Substitutions in an antibody Fv against a Fusobacterium DUF4296 protein

The Fv in this example covered a largely helical surface of a DUF4296 domain-containing protein from Fusobacterium, where nonpolar and aromatic side chains lay among glutamates and other polar residues. All structures and effects came from comparing computed models, and none was measured.

Target sequence: MKKISLIFILIFSISFSYHECKGTLKEDMEYLTLNLEVAQFFKREGINDCNIKYLKKSMESYKISQDILDHIENWHKNQLLINESYSELSLIQDNINESIENIENILNRFKKIDI

Starting Fv: VH: DVQLQESGPSLVKPSQTLSLTCSVTGDSISTQAWSWIRKFPGNRLEYMGYVGLSISTYYNPSLKSRISITRDTSKNQYYLDLNSVTTEDTATYYCANFFLSYWGQGTLVTVSA VL: DIVLTQSPATLSVTPGNSVSLSCRASQSVGGFLHWYQQKSHESPRLLIKFASIPSSGIPSRFSGSGSGTDFTLSINSVETEDFGMYFCQQSYTANFTFGGGTKLEIK

Predicted starting complex, target first:
Amino acid sequence: MKKISLIFILIFSISFSYHECKGTLKEDMEYLTLNLEVAQFFKREGINDCNIKYLKKSMESYKISQDILDHIENWHKNQLLINESYSELSLIQDNINESIENIENILNRFKKIDI
Amino acid sequence: DVQLQESGPSLVKPSQTLSLTCSVTGDSISTQAWSWIRKFPGNRLEYMGYVGLSISTYYNPSLKSRISITRDTSKNQYYLDLNSVTTEDTATYYCANFFLSYWGQGTLVTVSA
Amino acid sequence: DIVLTQSPATLSVTPGNSVSLSCRASQSVGGFLHWYQQKSHESPRLLIKFASIPSSGIPSRFSGSGSGTDFTLSINSVETEDFGMYFCQQSYTANFTFGGGTKLEIK
């Protein structure tokens, strides 16, 4: 059965557009920080309580964080070069990738149980 | 399991810099952002700001010309520096994680001549 | 700044009765509102995260509801250890702000 809704796809696309004409590097980094902390909170609580709903919220927040990080790297390139901040953003990118993979693996285990 | 402990002077003279240290145990400070909060006499809480990665900081606009929050990952500590203090900076100062779920015990700092 | 207005400022209650504490934001904060308890000479204690999620170890008599601008902390059957200050706090922006607090005291 198809489980991906059209509404979810539109919400994800709107989230990316939300950042195209936005603020300073500092403001975008603040927004990234808030979304990463939300994602980490729901990951921790989702794992601790075996709560699929929280893990899905965590996944959504990590995907939003990825969109913000992509925006930062595309729209603030000159400031990142001047500040020499690429290595710090690389660490953030690694954390997002590892967390998405971990959550996907956990969610796949729950799908097998439901079958 | 995360524990935070403030340390520093309890008395600071006007016009000096208030400097506090937060020591964190039970987690690495590189895993999230870390906050400073103060409580004035009269039970008013004020968020002062946070530090994360070097370009990921926030300072309350009311303090931004006077405040610096820094960290040292090798010591697992982060710091508050508040310049040019006045008696209005007398408060209990708390360190906490980003979402304020783990708090230090607080340290009263009095600013007086 | 997002202003959080808590009411009432003081709430007197007989233990065993239930109470509700209000927090109103000057603009929408979505679900990014949190509740803290602070007893005398103690640090603040997180009770409720994201409007309705209890923190680990919080008694089940504490619950939160609301979204946007209007939020409620409910304490079902108040116990003597519940007396103290209660604060709401928003994290919708990096400029976190706190409400002025509600003092819960014995009637």

Binder residues are labelled HC (heavy chain) or LC (light chain), and numbering is sequential along each chain. At the start, CDR-H2 lay across target M29, T33, E88 and I92, CDR-H3 met target L34, E37 and V38, and CDR-L2 covered target F41, F42 and Y54. Each candidate was made from, and compared with, the best design so far, called the parent sequence.

The first candidate, HC Y58F in CDR-H2, ranked better than the starting design. Both rings only grazed target K26 and E30, so the contacts did not explain the gain, though the hydroxyl was evidently dispensable. HC F58 entered the parent sequence.

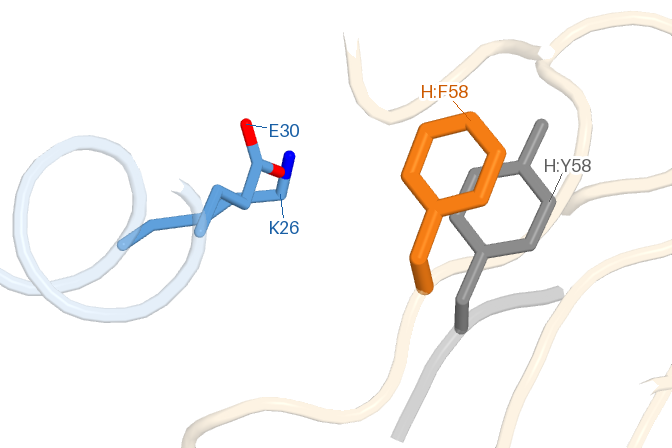
HC Y58F is shown with target K26 and E30, with the old side chain gray, the new one orange and target residues blue. Dashes in these pictures mark polar contacts in a single prediction; only those that persist from model to model count as bonds in the text.

LC A51V in CDR-L2 scored below the parent sequence. Neither residue touched the target consistently, but the binding pose shifted. The branched valine may have disturbed a loop whose neighboring residues did make contact. Alanine was kept.

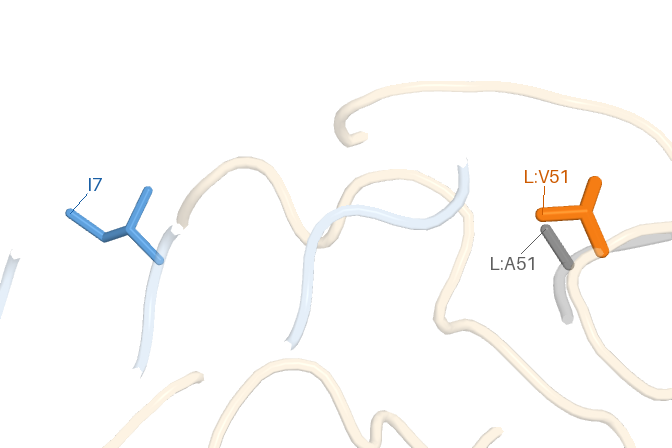
LC A51V is shown with target I7.

With HC Y50R in CDR-H2, predicted affinity fell sharply. The tyrosine had rested against target T33, whereas the arginine variant could not be placed reliably. A flexible, charged chain was probably a poor replacement for a flat ring against the threonine.

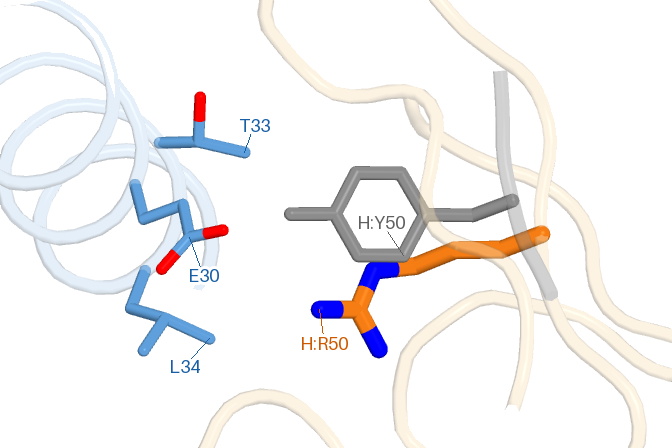
HC Y50R is shown with target E30, T33 and L34.

HC Y50T was predicted to be severely damaging and left the pose uncertain. Threonine is uncharged and keeps a hydroxyl, but it was probably too short to reach target T33 as the ring had.

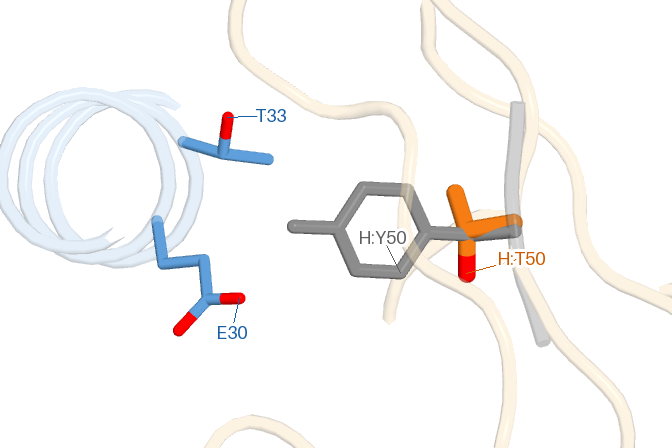
HC Y50T is laid onto the parent's pose near target E30 and T33.

HC Y50K ranked far worse than the parent sequence, again without a dependable pose. Lysine offered length and a charge opposite to that of nearby target E30, but apparently neither made up for the ring's contact with target T33. Tyrosine stayed.

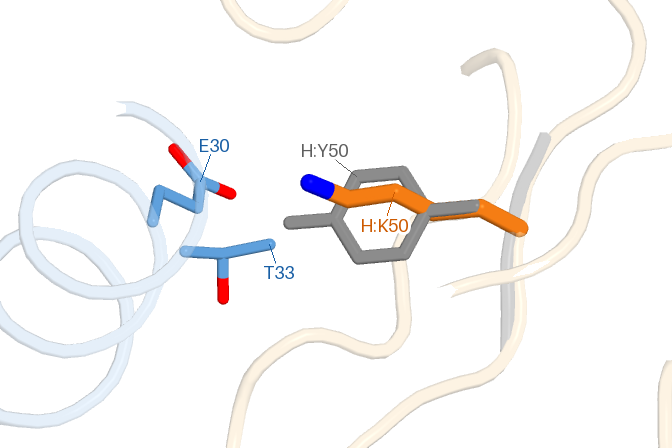
HC Y50K is laid onto the parent's pose near target E30 and T33.

The candidate carrying HC F58L was predicted to bind worse. Phenylalanine had only brushed target K26 and E30, yet with leucine the placement of the Fv became doubtful. Since both tyrosine and phenylalanine had supported a pose, a ring here may have helped to shape CDR-H2. Phenylalanine was retained.

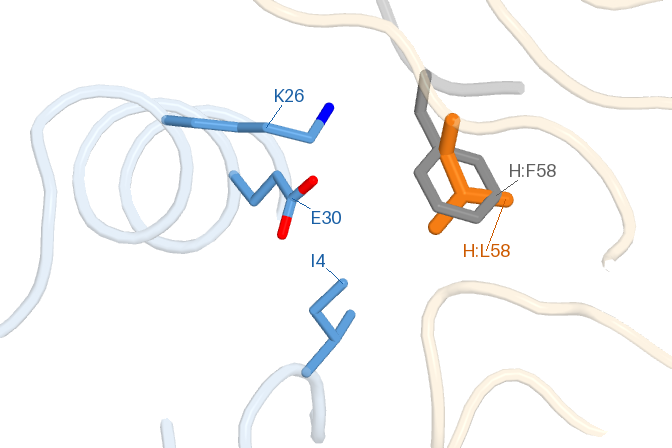
HC F58L is shown with target I4, K26 and E30.

LC F50R in CDR-L2 scored far below the parent sequence. The phenylalanine had nestled against target V38, F41 and F42, and no trustworthy pose emerged without it. This nonpolar patch presumably offered little to repay the cost of burying a charge.

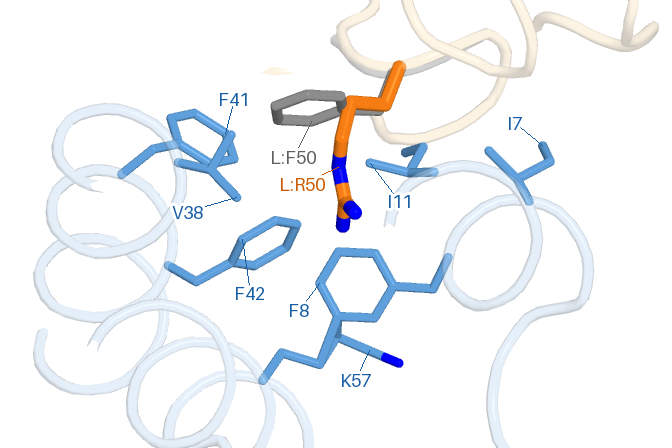
LC F50R is laid onto the parent's pose among target residues including V38, F41 and F42.

HC F99Y in CDR-H3 caused a steep fall in predicted affinity. The original ring lay against target E37 and V38, while the variant's position was unresolved. Tyrosine adds only a hydroxyl, which suggested a snug site with no room or hydrogen-bonding partner for that group. The substitution was discarded.

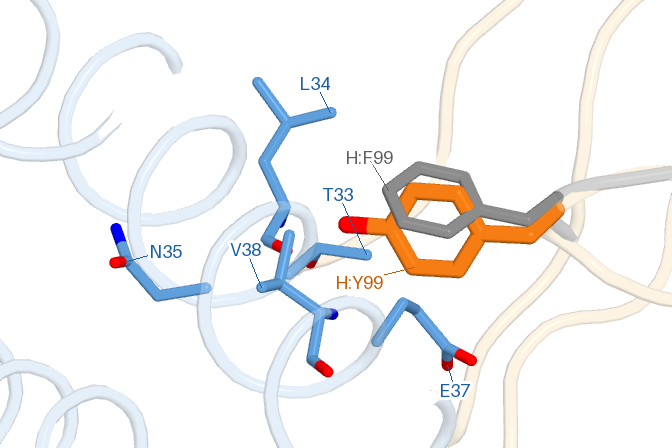
HC F99Y is laid onto the parent's pose near target T33, L34, N35, E37 and V38.

HC Y50Q was predicted to bind much worse, and no reliable pose replaced the one with tyrosine against target T33. Neutral glutamine thus fared like arginine, lysine and threonine. Their shared defect was most likely the missing aromatic ring, and HC Y50 remained.

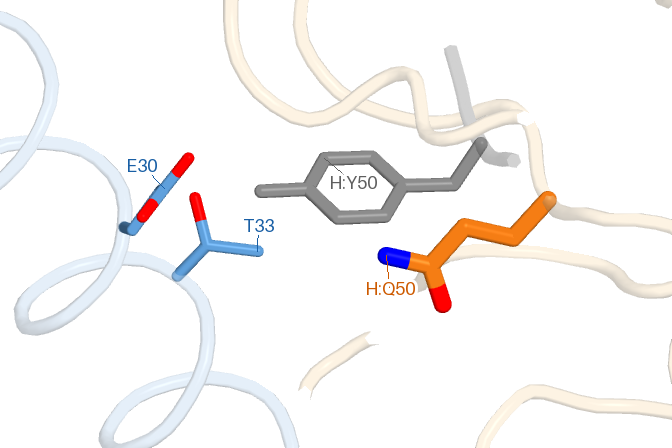
HC Y50Q is shown with target E30 and T33.

For LC F50M, the ranking was far worse and the pose unsettled. Methionine is nonpolar, so charge alone could not account for the losses at this position. Target V38, F41 and F42 seemed to need the broad, rigid face of phenylalanine, which was kept.

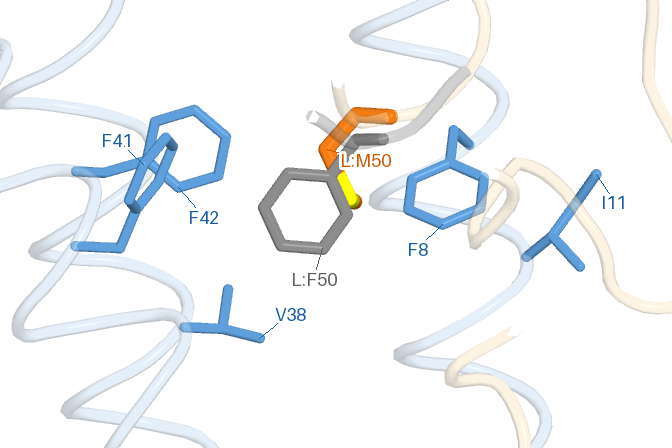
LC F50M is shown with target F8, I11, V38, F41 and F42.

LC I53T in CDR-L2 was predicted to be highly damaging. In the parent sequence, isoleucine leaned on target F42 and Y54; with threonine, the complex could not be modelled with confidence. A smaller, more polar side chain probably covered these rings poorly.

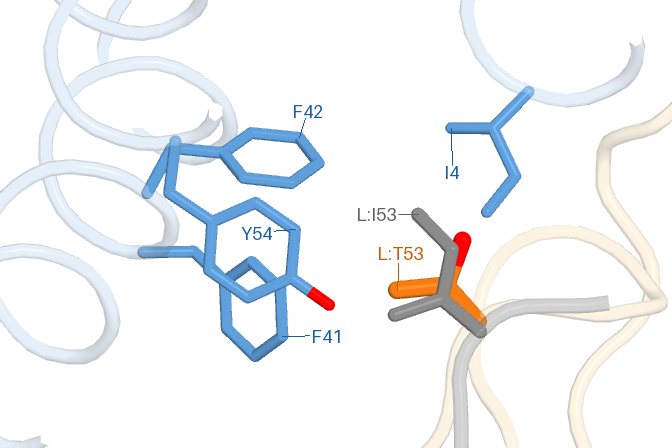
LC I53T is shown with target I4, F41, F42 and Y54.

LC I53Y was predicted to be tolerated, ranking about level with the parent sequence. Tyrosine kept the contacts with target F42 and Y54 and reached target F12, consistent with a need for nonpolar bulk. The pose shifted, however. HC Y102 met target R44, and LC S55 and the backbone of LC S56 formed hydrogen bonds to target E45. In exchange, the HC A33 backbone lost its hydrogen bond to target E37, HC Y50 left target T33, and LC A94 left target E30. Gains and losses apparently cancelled, and isoleucine was retained.

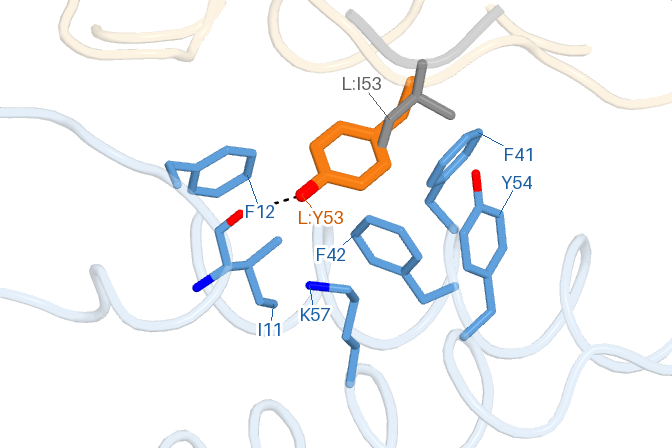
LC I53Y is shown with target I11, F12, F41, F42, Y54 and K57.

HC Y102A in CDR-H3 left predicted affinity essentially unchanged. Neither residue had a lasting contact with the target in this pose, which probably explained why so large a ring could be spared. The parent sequence stayed as it was.

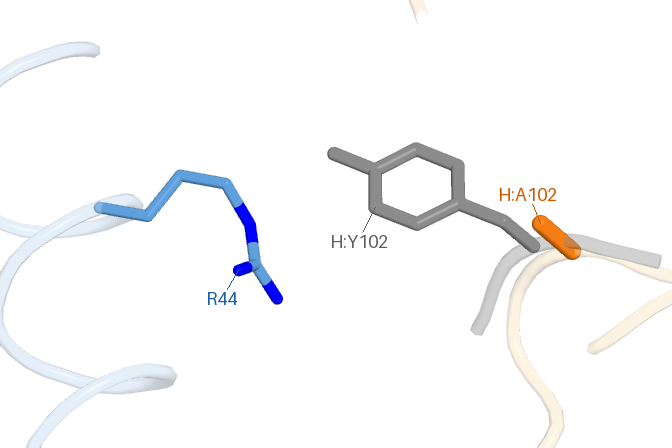
HC Y102A is shown with target R44.

LC A51M ranked below the parent sequence and was dropped. Like alanine and valine, methionine found no stable target contact. Both enlargements had scored lower, suggesting that this part of CDR-L2 suited a small residue, although the contacts gave no direct reason.

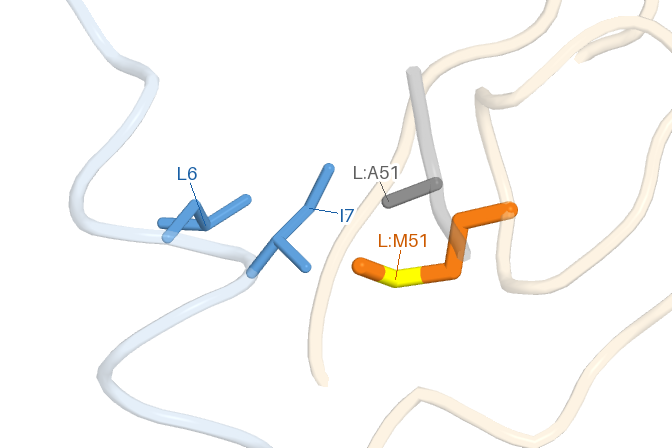
LC A51M is shown with target L6 and I7.

The next candidate combined HC Q32H/G52W with LC A94S and was predicted to bind better. In CDR-H1, glutamine had only skimmed target E37 and Q40, whereas histidine, whose ring can donate and accept hydrogen bonds, bonded to both and lay against them. In CDR-H2, glycine had made no persistent contact, but tryptophan spread its large ring over target T33, L36 and I92. In CDR-L3, serine kept alanine's contact with target E30 and added a hydrogen bond to it. LC F32 also gained contact with target L34. Each substitution made chemical sense, but none was tested alone, so the credit could not be divided. All three passed into the parent sequence.

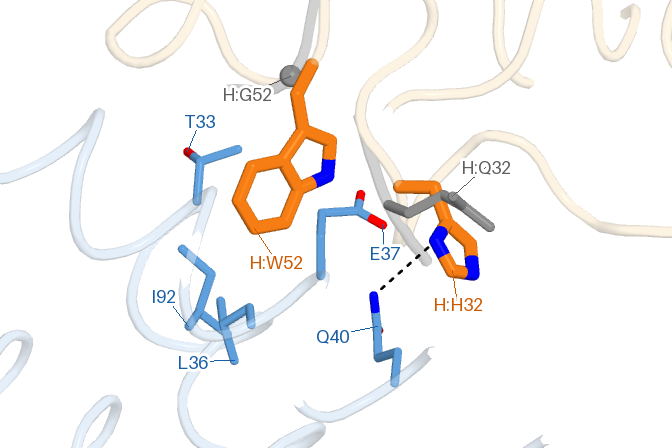
HC Q32H/G52W is shown with target T33, L36, E37, Q40 and I92.

LC F96H in CDR-L3 was predicted to be advantageous. The phenylalanine had touched target L34 in the starting design but no longer held a regular contact, and histidine made none either. Elsewhere, HC F99 reached target F41 and the framework residue LC K49 formed a salt bridge with target E45, while HC H32 lost its packing against target E37. The benefit was therefore probably indirect, perhaps a small change in how the two chains sat on the target. LC H96 was carried forward.

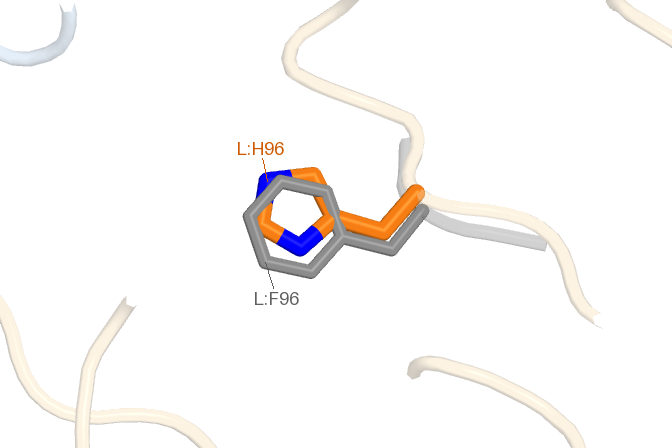
LC F96H is shown, with no target residue close enough to be drawn.

LC S52N in CDR-L2 scored about the same as the parent sequence. Neither small polar residue engaged the target steadily, so the exchange probably had little to alter. Serine was kept.

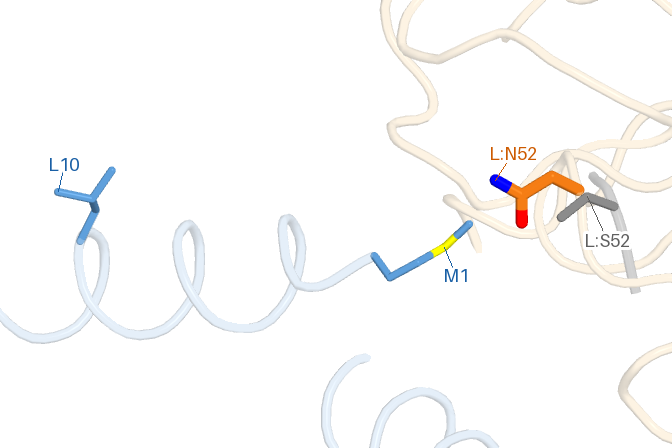
LC S52N is shown with target M1 and L10.

The best design overall carried HC Q32H/G52W/Y58F and LC A94S/F96H. It ranked far better than the starting Fv, and its interface was predicted with moderate confidence.

Final Fv: VH: DVQLQESGPSLVKPSQTLSLTCSVTGDSISTHAWSWIRKFPGNRLEYMGYVWLSISTFYNPSLKSRISITRDTSKNQYYLDLNSVTTEDTATYYCANFFLSYWGQGTLVTVSA VL: DIVLTQSPATLSVTPGNSVSLSCRASQSVGGFLHWYQQKSHESPRLLIKFASIPSSGIPSRFSGSGSGTDFTLSINSVETEDFGMYFCQQSYTSNHTFGGGTKLEIK

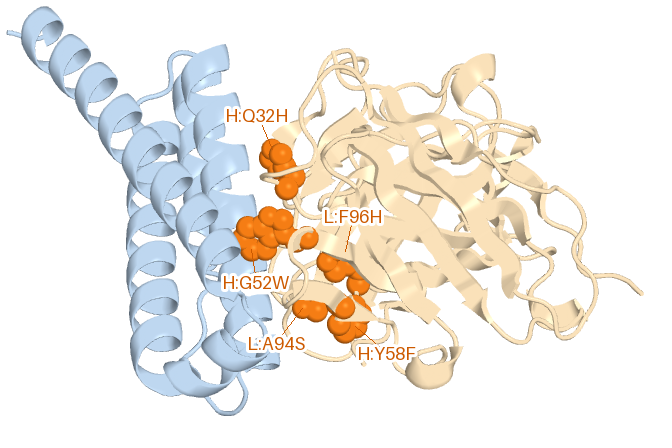
The final complex is shown with the target pale blue, the binder pale orange and the side chains that differ from the start as orange spheres.

For this target, the predictions favored aromatic rings at the center of the interface: HC Y50 against target T33, HC F99 against target L34, E37, V38 and F41, and LC F50 against target F41. LC position 53 needed a bulky, largely nonpolar side chain beside target Y54, with isoleucine and tyrosine both acceptable. As a set, the predictions also favored HC W52 over target T33, L36 and I92, HC H32 bonding to target E37 and Q40, and LC S94 bonding to target E30. Polar contacts rounded out the final model, including HC S54 with target E88 and salt bridges from HC D27 to target R44 and from LC K49 to target E45, though these positions were never varied.

With little or no direct contact, phenylalanine was preferred at HC 58, histidine at LC 96 and alanine at LC 51, while HC 102 and LC 52 tolerated the changes tried. The predictions argued against replacing the rings at HC 50, HC 58 or LC 50 with nonaromatic side chains, adding a hydroxyl at HC 99, making LC 53 small and polar, or enlarging LC 51.